Tuning a minibinder against thioredoxin

The starting design is a 72-residue, three-helix minibinder that lays its first helix across a thioredoxin from Streptosporangiales.

Target sequence: MATIEVTEKNFNDIADKGIVLLDFWAEWCPPCKKFGPIFEQASDKHDDVTFGKIDTDAEQGLAQGFDITSIPTLMAIRDGIVVFAQAGAIPAPALEDLIRQVRALDMDAIRAELAEEMKQQQG

Starting design: SSWKLWHLENAMFKVLRARGEERRRLERRFKRMARRYIREAEDERERRAVRELAQRIARLLGIEFDENGPDD

This is the structural model for those sequences.
Amino acid sequence: MATIEVTEKNFNDIADKGIVLLDFWAEWCPPCKKFGPIFEQASDKHDDVTFGKIDTDAEQGLAQGFDITSIPTLMAIRDGIVVFAQAGAIPAPALEDLIRQVRALDMDAIRAELAEEMKQQQG
Amino acid sequence: SSWKLWHLENAMFKVLRARGEERRRLERRFKRMARRYIREAEDERERRAVRELAQRIARLLGIEFDENGPDD
Repeated sequence: MATIEVTEKNFNDIADKGIVLLDFWAEWCPPCKKFGPIFEQASDKHDDVTFGKIDTDAEQGLAQGFDITSIPTLMAIRDGIVVFAQAGAIPAPALEDLIRQVRALDMDAIRAELAEEMKQQQG
Repeated sequence: SSWKLWHLENAMFKVLRARGEERRRLERRFKRMARRYIREAEDERERRAVRELAQRIARLLGIEFDENGPDD
């Protein structure tokens, strides 16, 4: 699957379901140019994962909203919950390992933990 | 209004999973984010939705939220 451009207009449609990886980048950013091909190549190997790219120059609202202070930043979302975010380019084996870890998350356990915390806040 | 609401909910999730000083820091971040998103709403429908969600989250977290308060 090829990468897709993510903007304020389509963010929720992309981010709400499944496993989504986001690459926050800009044209002036040399480490982004090294990471971009790694991200693109991974997108061809993982049909079940959505690979989105956010051009921080074009999408300043998203970048400011997510407090992106260093690029590239890689973010992973599963089932609408941010489960990983880290600045810096990573090599392809590390990206593959991240994807394996995100697939292995017990989202029922995470949701149960959050639900329990919400009860204790109300109580 | 879409991504602002999504992000406020995820900010709440971060606060709920944190403890101590980190939790206090994330609560302040949530308040700044909510105030900004209210100011930057594209129309009154979005502004109302963001305001209402921020108020519900503040009540759930047990924190004070004044949309006209200072950004700390």

Binder Trp3 rests against target Glu8, Phe11 and Leu62, while binder Trp6 meets a largely nonpolar patch that includes target Phe11, Phe66 and Ile77. Farther along, the same binder helix reaches target Leu114 and Met118, and the other helices add flanking contacts. Below, residues belong to the binder unless marked as the target's.

Every structure and binding outcome here comes from computation, not from experiment. Each candidate is made from, and compared with, the best design so far.

Q: What comes of Leu16→Ala + Arg17→Val + Leu60→Phe?

A: Predicted binding is reduced. Originally, Leu16 and Leu60 lie against target Met118 and Gln121, and Arg17 against target Leu114. Shorter side chains at 16 and 17 may thin this packing, but the candidate has no reliable placement to confirm it.

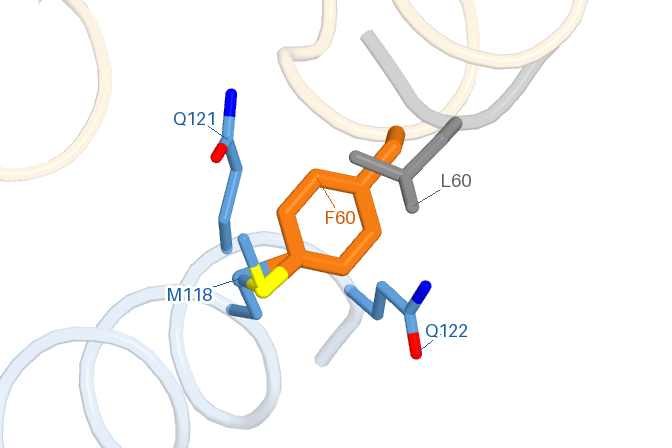
Leu60→Phe beside target Met118, Gln121 and Gln122, with the old side chain gray, the new one orange and target residues blue. Throughout, dashed lines are the polar contacts of just the one model drawn; some don't hold up in repeat predictions, and the text doesn't count them.

Q: How does Leu16→Glu + Arg23→Met + Arg36→Met fare?

A: It reduces predicted binding, and its position on the target is uncertain. Methionine cannot replace the hydrogen bonds from Arg23 to target Gln121 and from Arg36 to the backbone of target Gln64. Glu16 might also repel target Glu117.

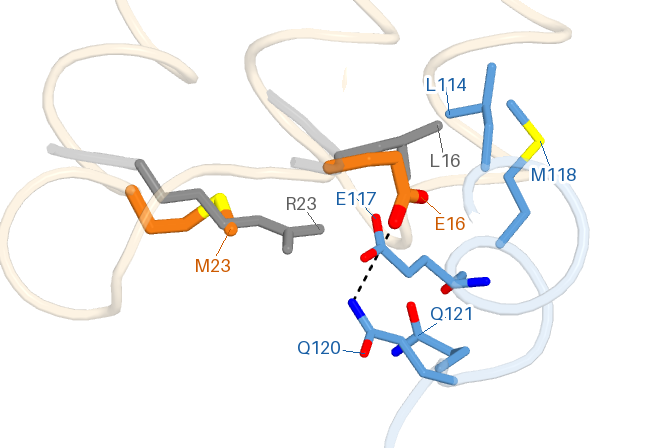
Leu16→Glu + Arg23→Met near target Glu117, Met118 and Gln121.

Q: What about Asn10→Met + Phe13→Trp + Leu60→Ile?

A: Predicted binding is reduced, with no dependable bound arrangement. In the first helix, Asn10 hydrogen-bonds to the backbone of target Gly80 and Val82 through an amide that methionine lacks. That loss may matter, as may extra bulk at 13, beside target Ile81, or altered branching at 60.

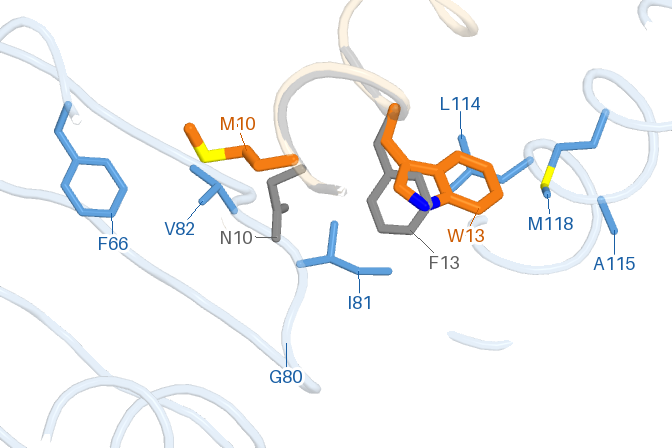
Phe13→Trp + Asn10→Met laid onto the earlier design's pose, with target Gly80, Ile81, Val82 and Leu114.

Q: What does Asn10→Glu + Leu16→Val + Arg23→Ile do?

A: This candidate reduces predicted binding and cannot be placed with confidence. Glutamate would bring a charge to the target backbone where Asn10 bonds, valine has less reach toward target Met118, and isoleucine cannot hydrogen-bond to target Gln121. Any of these could contribute.

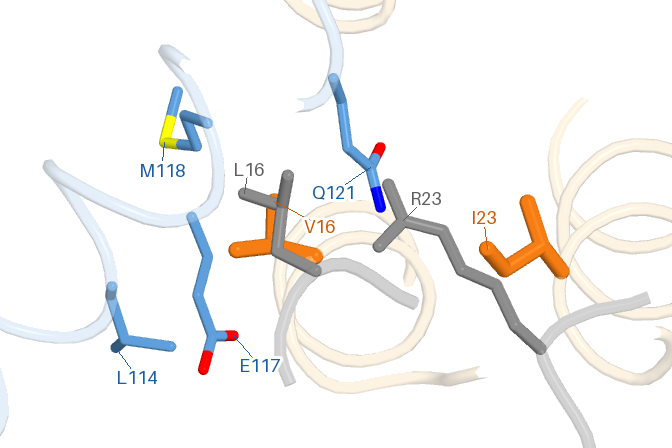
Leu16→Val + Arg23→Ile with target Leu114, Glu117, Met118 and Gln121.

Q: What follows from Ser1→Glu + Phe13→Tyr + Leu60→Lys?

A: Predicted binding is improved, and all three substitutions carry forward. Glu1 makes a backbone hydrogen bond with target Asn12, where serine had no lasting contact. Tyr13 keeps an aromatic ring against target Ile81 and Leu114, while Lys60 only grazes the surface that leucine covered. Leu16 trades target Gln121 for target Leu114, and Arg23 loses its hydrogen bond. No single substitution can take the credit.

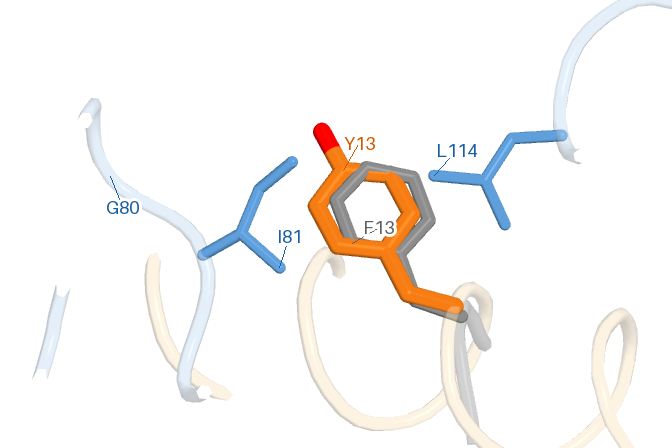
Phe13→Tyr beside target Gly80, Ile81 and Leu114.

Q: How does Asn10→Tyr + Arg19→Tyr compare?

A: Predicted binding is sharply reduced, and no clear pose emerges. A bulky ring replaces the small amide bonded to the target backbone, and loop residue 19 gives up the charge behind its salt bridge with target Glu117. Either change could be costly.

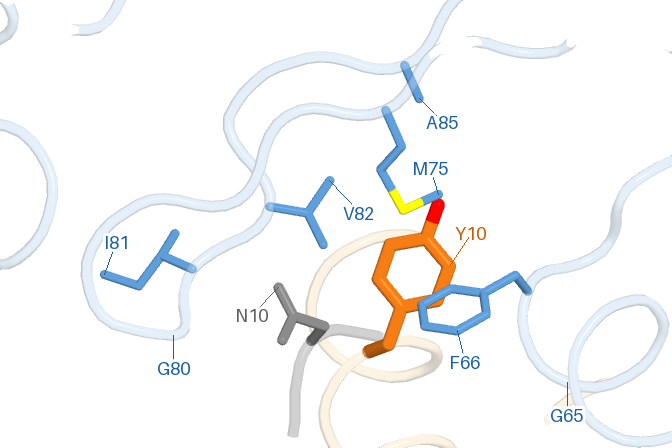
Asn10→Tyr among target Phe66, Gly80, Ile81 and Val82.

Q: What happens with His7→Phe + Leu61→Pro?

A: The pair greatly reduces predicted binding, leaving the complex unresolved. His7 sits against target Gly65 and Phe66, where a larger ring may fit poorly. Leu61 hardly reaches target Gln121, but proline could disrupt the binder's third helix.

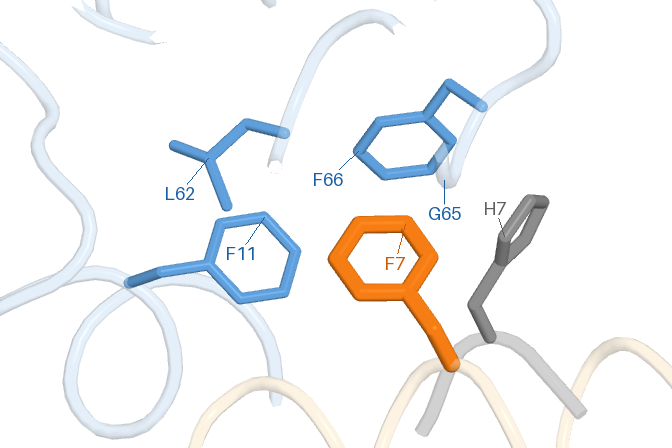
His7→Phe with target Phe11, Leu62, Gly65 and Phe66.

Q: And Ser2→Asn + Tyr13→Leu + Arg59→Lys?

A: Predicted binding is reduced. Asn2 keeps the backbone hydrogen bond with target Asn12, Leu13 still meets target Ile81 and Leu114, and Lys59 brushes target Gln122. Met12 even gains contact with target Met118, so the contacts do not explain the decline.

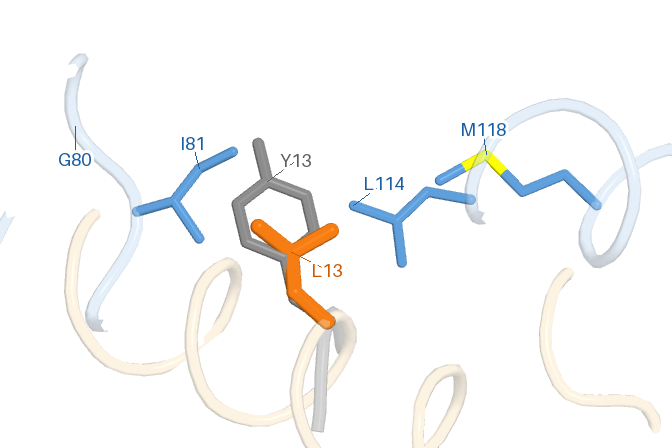
Tyr13→Leu near target Ile81, Leu114 and Met118.

Q: What does Trp6→Phe do alone?

A: It greatly reduces predicted binding. Trp6 spreads over target Phe11, Ala15, Phe66, Ile77, Gly80 and Val82 and hydrogen-bonds to target Asp16. Phenylalanine is smaller and has no ring nitrogen to donate that bond. In this sequence background it apparently cannot hold the helix in a well-defined position.

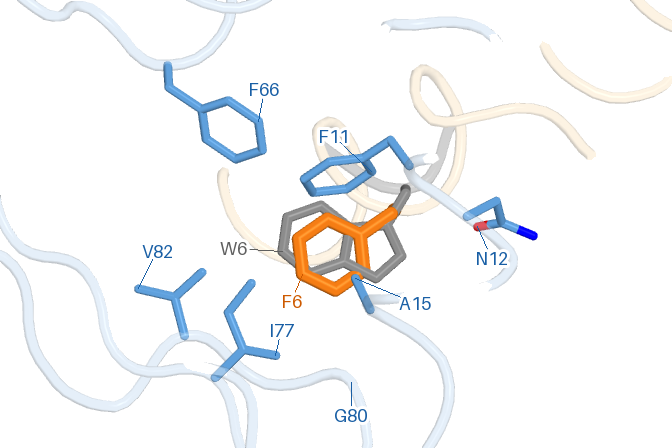
Trp6→Phe amid target Phe11, Ala15, Phe66 and Ile77.

Q: What is the effect of Trp3→Leu?

A: Predicted binding is strongly reduced, with no trustworthy pose. Trp3 hydrogen-bonds to target Glu8 and covers target Phe11, Gly61, Leu62 and Gly65. Leucine is also hydrophobic, so the result suggests that this surface favors the broad, flat indole ring.

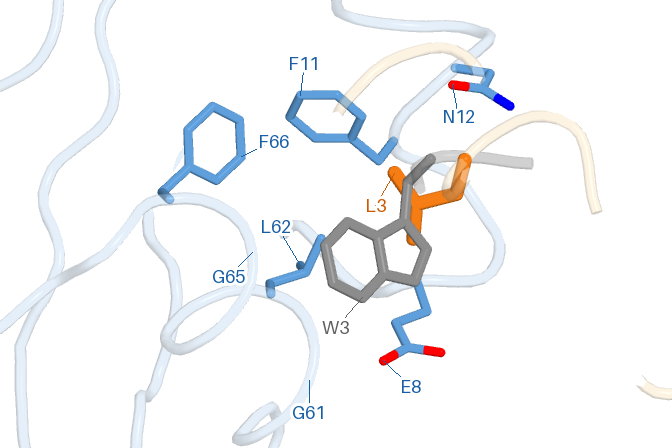
Trp3→Leu beside target Glu8, Phe11, Gly61 and Leu62.

Q: How does Trp6→Phe + Asn10→Gln turn out?

A: Predicted binding is again greatly reduced, and the placement is uncertain. Glutamine keeps the amide that Asn10 offers to the backbone of target Gly80 and Val82, on a longer arm. It does not rescue Phe6, and its own effect cannot be separated.

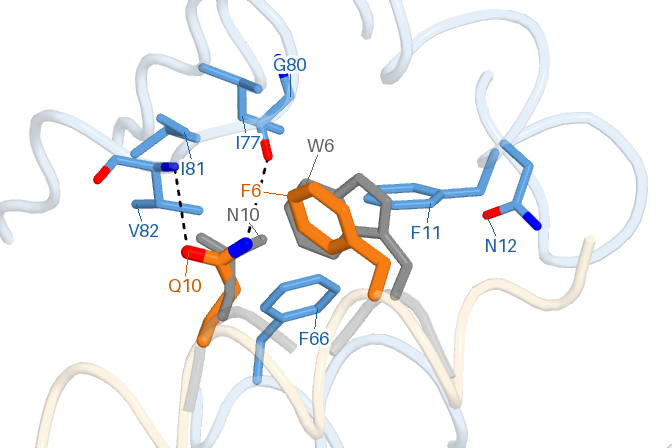
Trp6→Phe + Asn10→Gln with target Phe11, Phe66, Gly80 and Val82.

Q: What does His7→Val bring?

A: Predicted binding is greatly improved, and Val7 joins the best design so far. Valine gives up histidine's hydrogen bond to the backbone of target Gly65 but stays against target Gly65 and Phe66. A compact nonpolar group probably suits this spot, where glycine allows a close approach.

Other contacts shift too. Arg29 gains a hydrogen bond to the backbone of target Gln64, Arg23 regains target Gln121, and Trp6 touches target Asn12, while Trp3 and Asn10 lose some contacts.

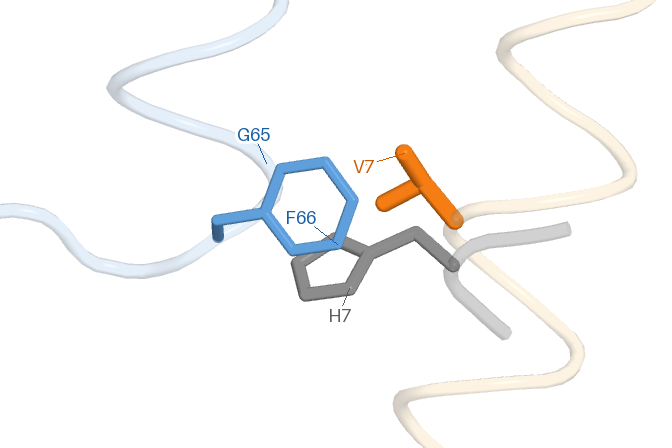
His7→Val next to target Gly65 and Phe66.

Q: What results from Arg29→Glu + Met33→Ile?

A: These second-helix substitutions reduce predicted binding. Arg29 forms a salt bridge with target Asp67 and hydrogen-bonds to the backbone of target Gln64 and Gly65, whereas Glu29 puts a like charge near that aspartate. Repulsion is a plausible cause, though Ile33 also loses methionine's contact with target Gly65.

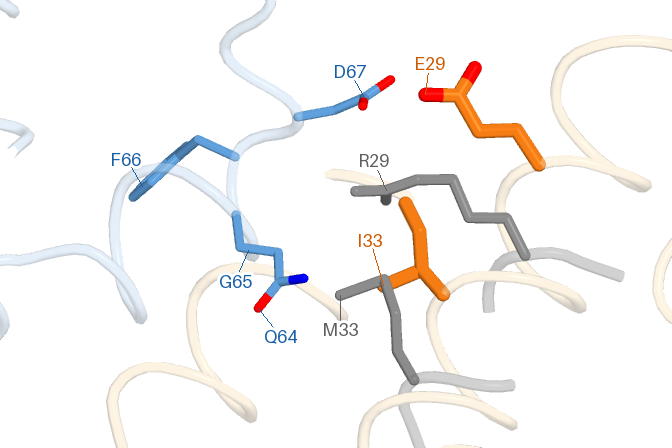
Arg29→Glu + Met33→Ile near target Gln64, Gly65 and Asp67.

Q: How does Lys14→Arg + Arg23→Leu fare?

A: Predicted binding is sharply reduced. Neither side chain at 14 holds a lasting target contact, and Leu23 loses arginine's hydrogen bond and packing with target Gln121. Farther away, Trp3 loses its bond to target Glu8 and Val7 leaves target Gly65, although other contacts form. The cost may reflect both the local loss and a shifted fit.

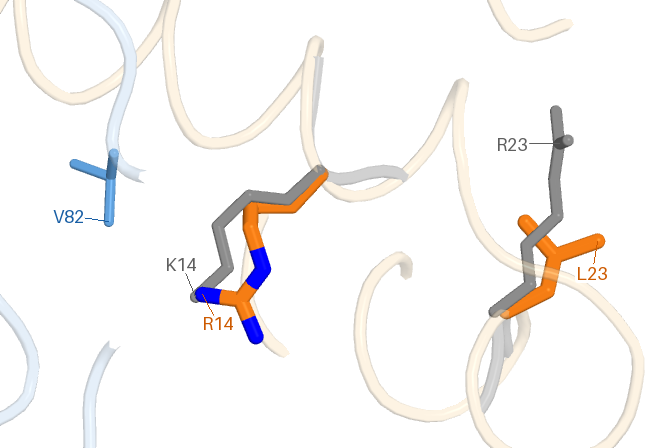
Arg23→Leu + Lys14→Arg with target Val82, the old binder laid onto the new pose.

Q: What comes of Trp6→Phe + Arg17→Met?

A: The pair improves predicted binding, and both are kept. Phe6 covers most of tryptophan's nonpolar patch without the bond to target Asp16. Met17 retains contact with target Leu114 and adds target Glu113. Trp3 returns to target Phe11, and Asn10 regains its bonds to the backbone of target Gly80 and Val82.

Unlike the earlier Phe6 candidates, this one has Val7 and Met17. Either or both may make the smaller ring workable, so the result does not show that phenylalanine itself helps.

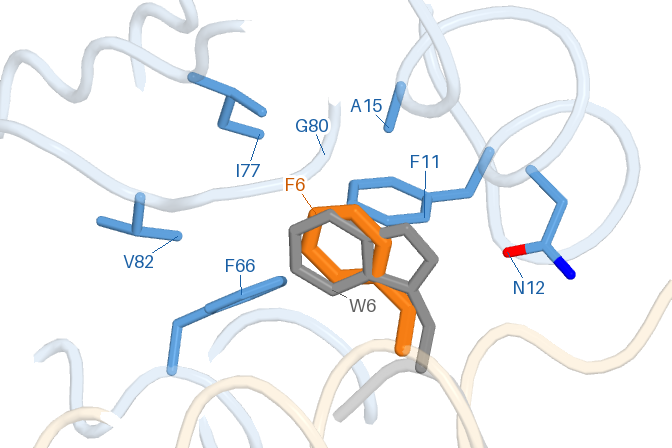
Trp6→Phe with target Phe11, Ala15, Phe66 and Ile77.

Q: What about Phe6→Gln + Arg25→Lys?

A: Predicted binding is greatly reduced, and the binder finds no convincing position. A polar amide is probably a poor replacement for a ring against target Phe11, Phe66 and Ile77. Arg25 only skims target Asp67 and lysine keeps its charge, making position 6 the likelier cause.

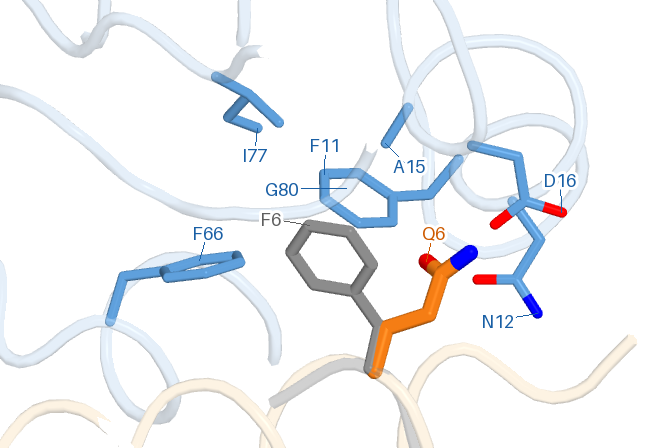
Phe6→Gln laid onto the earlier design's pose, among target Phe11, Asp16, Phe66 and Ile77.

Q: What does Val7→Leu + Tyr13→Leu do?

A: It strongly reduces predicted binding, with no reliable model of the new contacts. Leucine may be too long for valine's place against target Gly65 and Phe66. Leu13 also removes the ring beside target Ile81 and Leu114, as in an earlier unfavorable candidate, but neither substitution is tested alone.

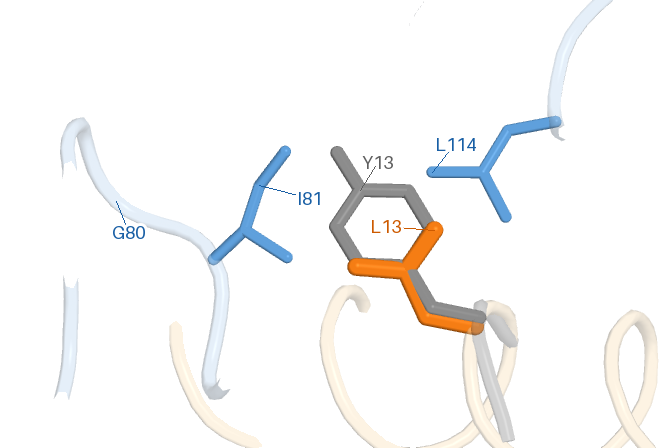
Tyr13→Leu laid onto the earlier design's pose, beside target Gly80, Ile81 and Leu114.

Q: How does Ala11→Leu + Met33→Leu compare?

A: Predicted binding is improved, and both substitutions are retained. Position 11 has no persistent target contact before or after, and Leu33 touches target Gly65 more lightly than methionine does. The contacts do not account for the gain, though better packing within the binder is possible.

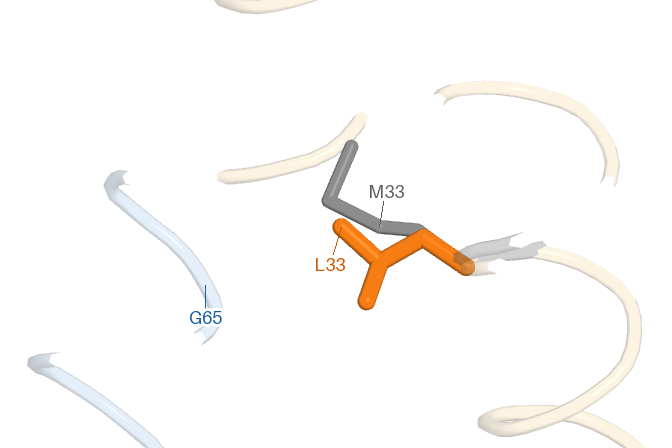
Met33→Leu beside target Gly65.

This last candidate is the best overall, with predicted binding greatly improved over the start and a confidently modelled interface. It carries Ser1→Glu + Trp6→Phe + His7→Val + Ala11→Leu + Phe13→Tyr + Arg17→Met + Met33→Leu + Leu60→Lys.

Final design: ESWKLFVLENLMYKVLMARGEERRRLERRFKRLARRYIREAEDERERRAVRELAQRIARKLGIEFDENGPDD

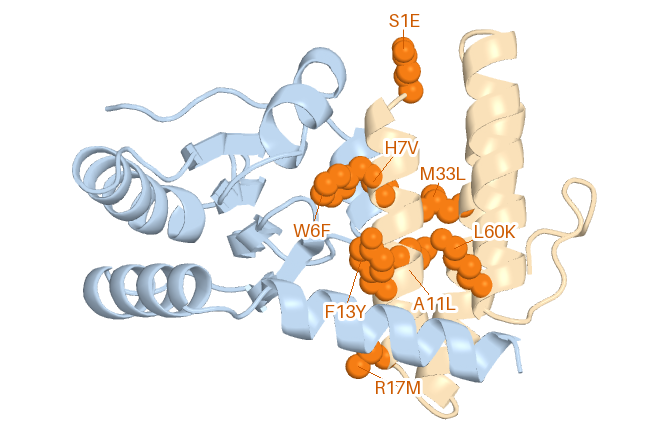
The whole final complex, with the target pale blue, the binder pale orange and side chains that differ from the start as orange spheres.

Against this target, the predictions favor a mostly nonpolar face on the binder's first helix. The clearest preferences are for broad Trp3 over target Phe11 and Leu62, and compact Val7 against target Gly65 and Phe66. Position 6 suits an aromatic ring, with phenylalanine favored only alongside Val7 and Met17. Combined substitutions suggest keeping the small amide of Asn10 at the backbone of target Gly80 and Val82, a ring at 13 against target Ile81, and Leu16 and Met17 along the target helix bearing Leu114 and Met118.

Around that face, the favored design uses arginines: Arg19 pairs with target Glu117, Arg25 and Arg29 with target Asp67, Arg23 with target Gln121, and Arg36 with target Gln64. The predictions disfavor leucine at 3 and, less certainly, glutamine at 6, larger side chains at 7 or 10, acidic residues facing target Asp67 or Glu117, nonpolar replacements for Arg23, and proline in the third helix.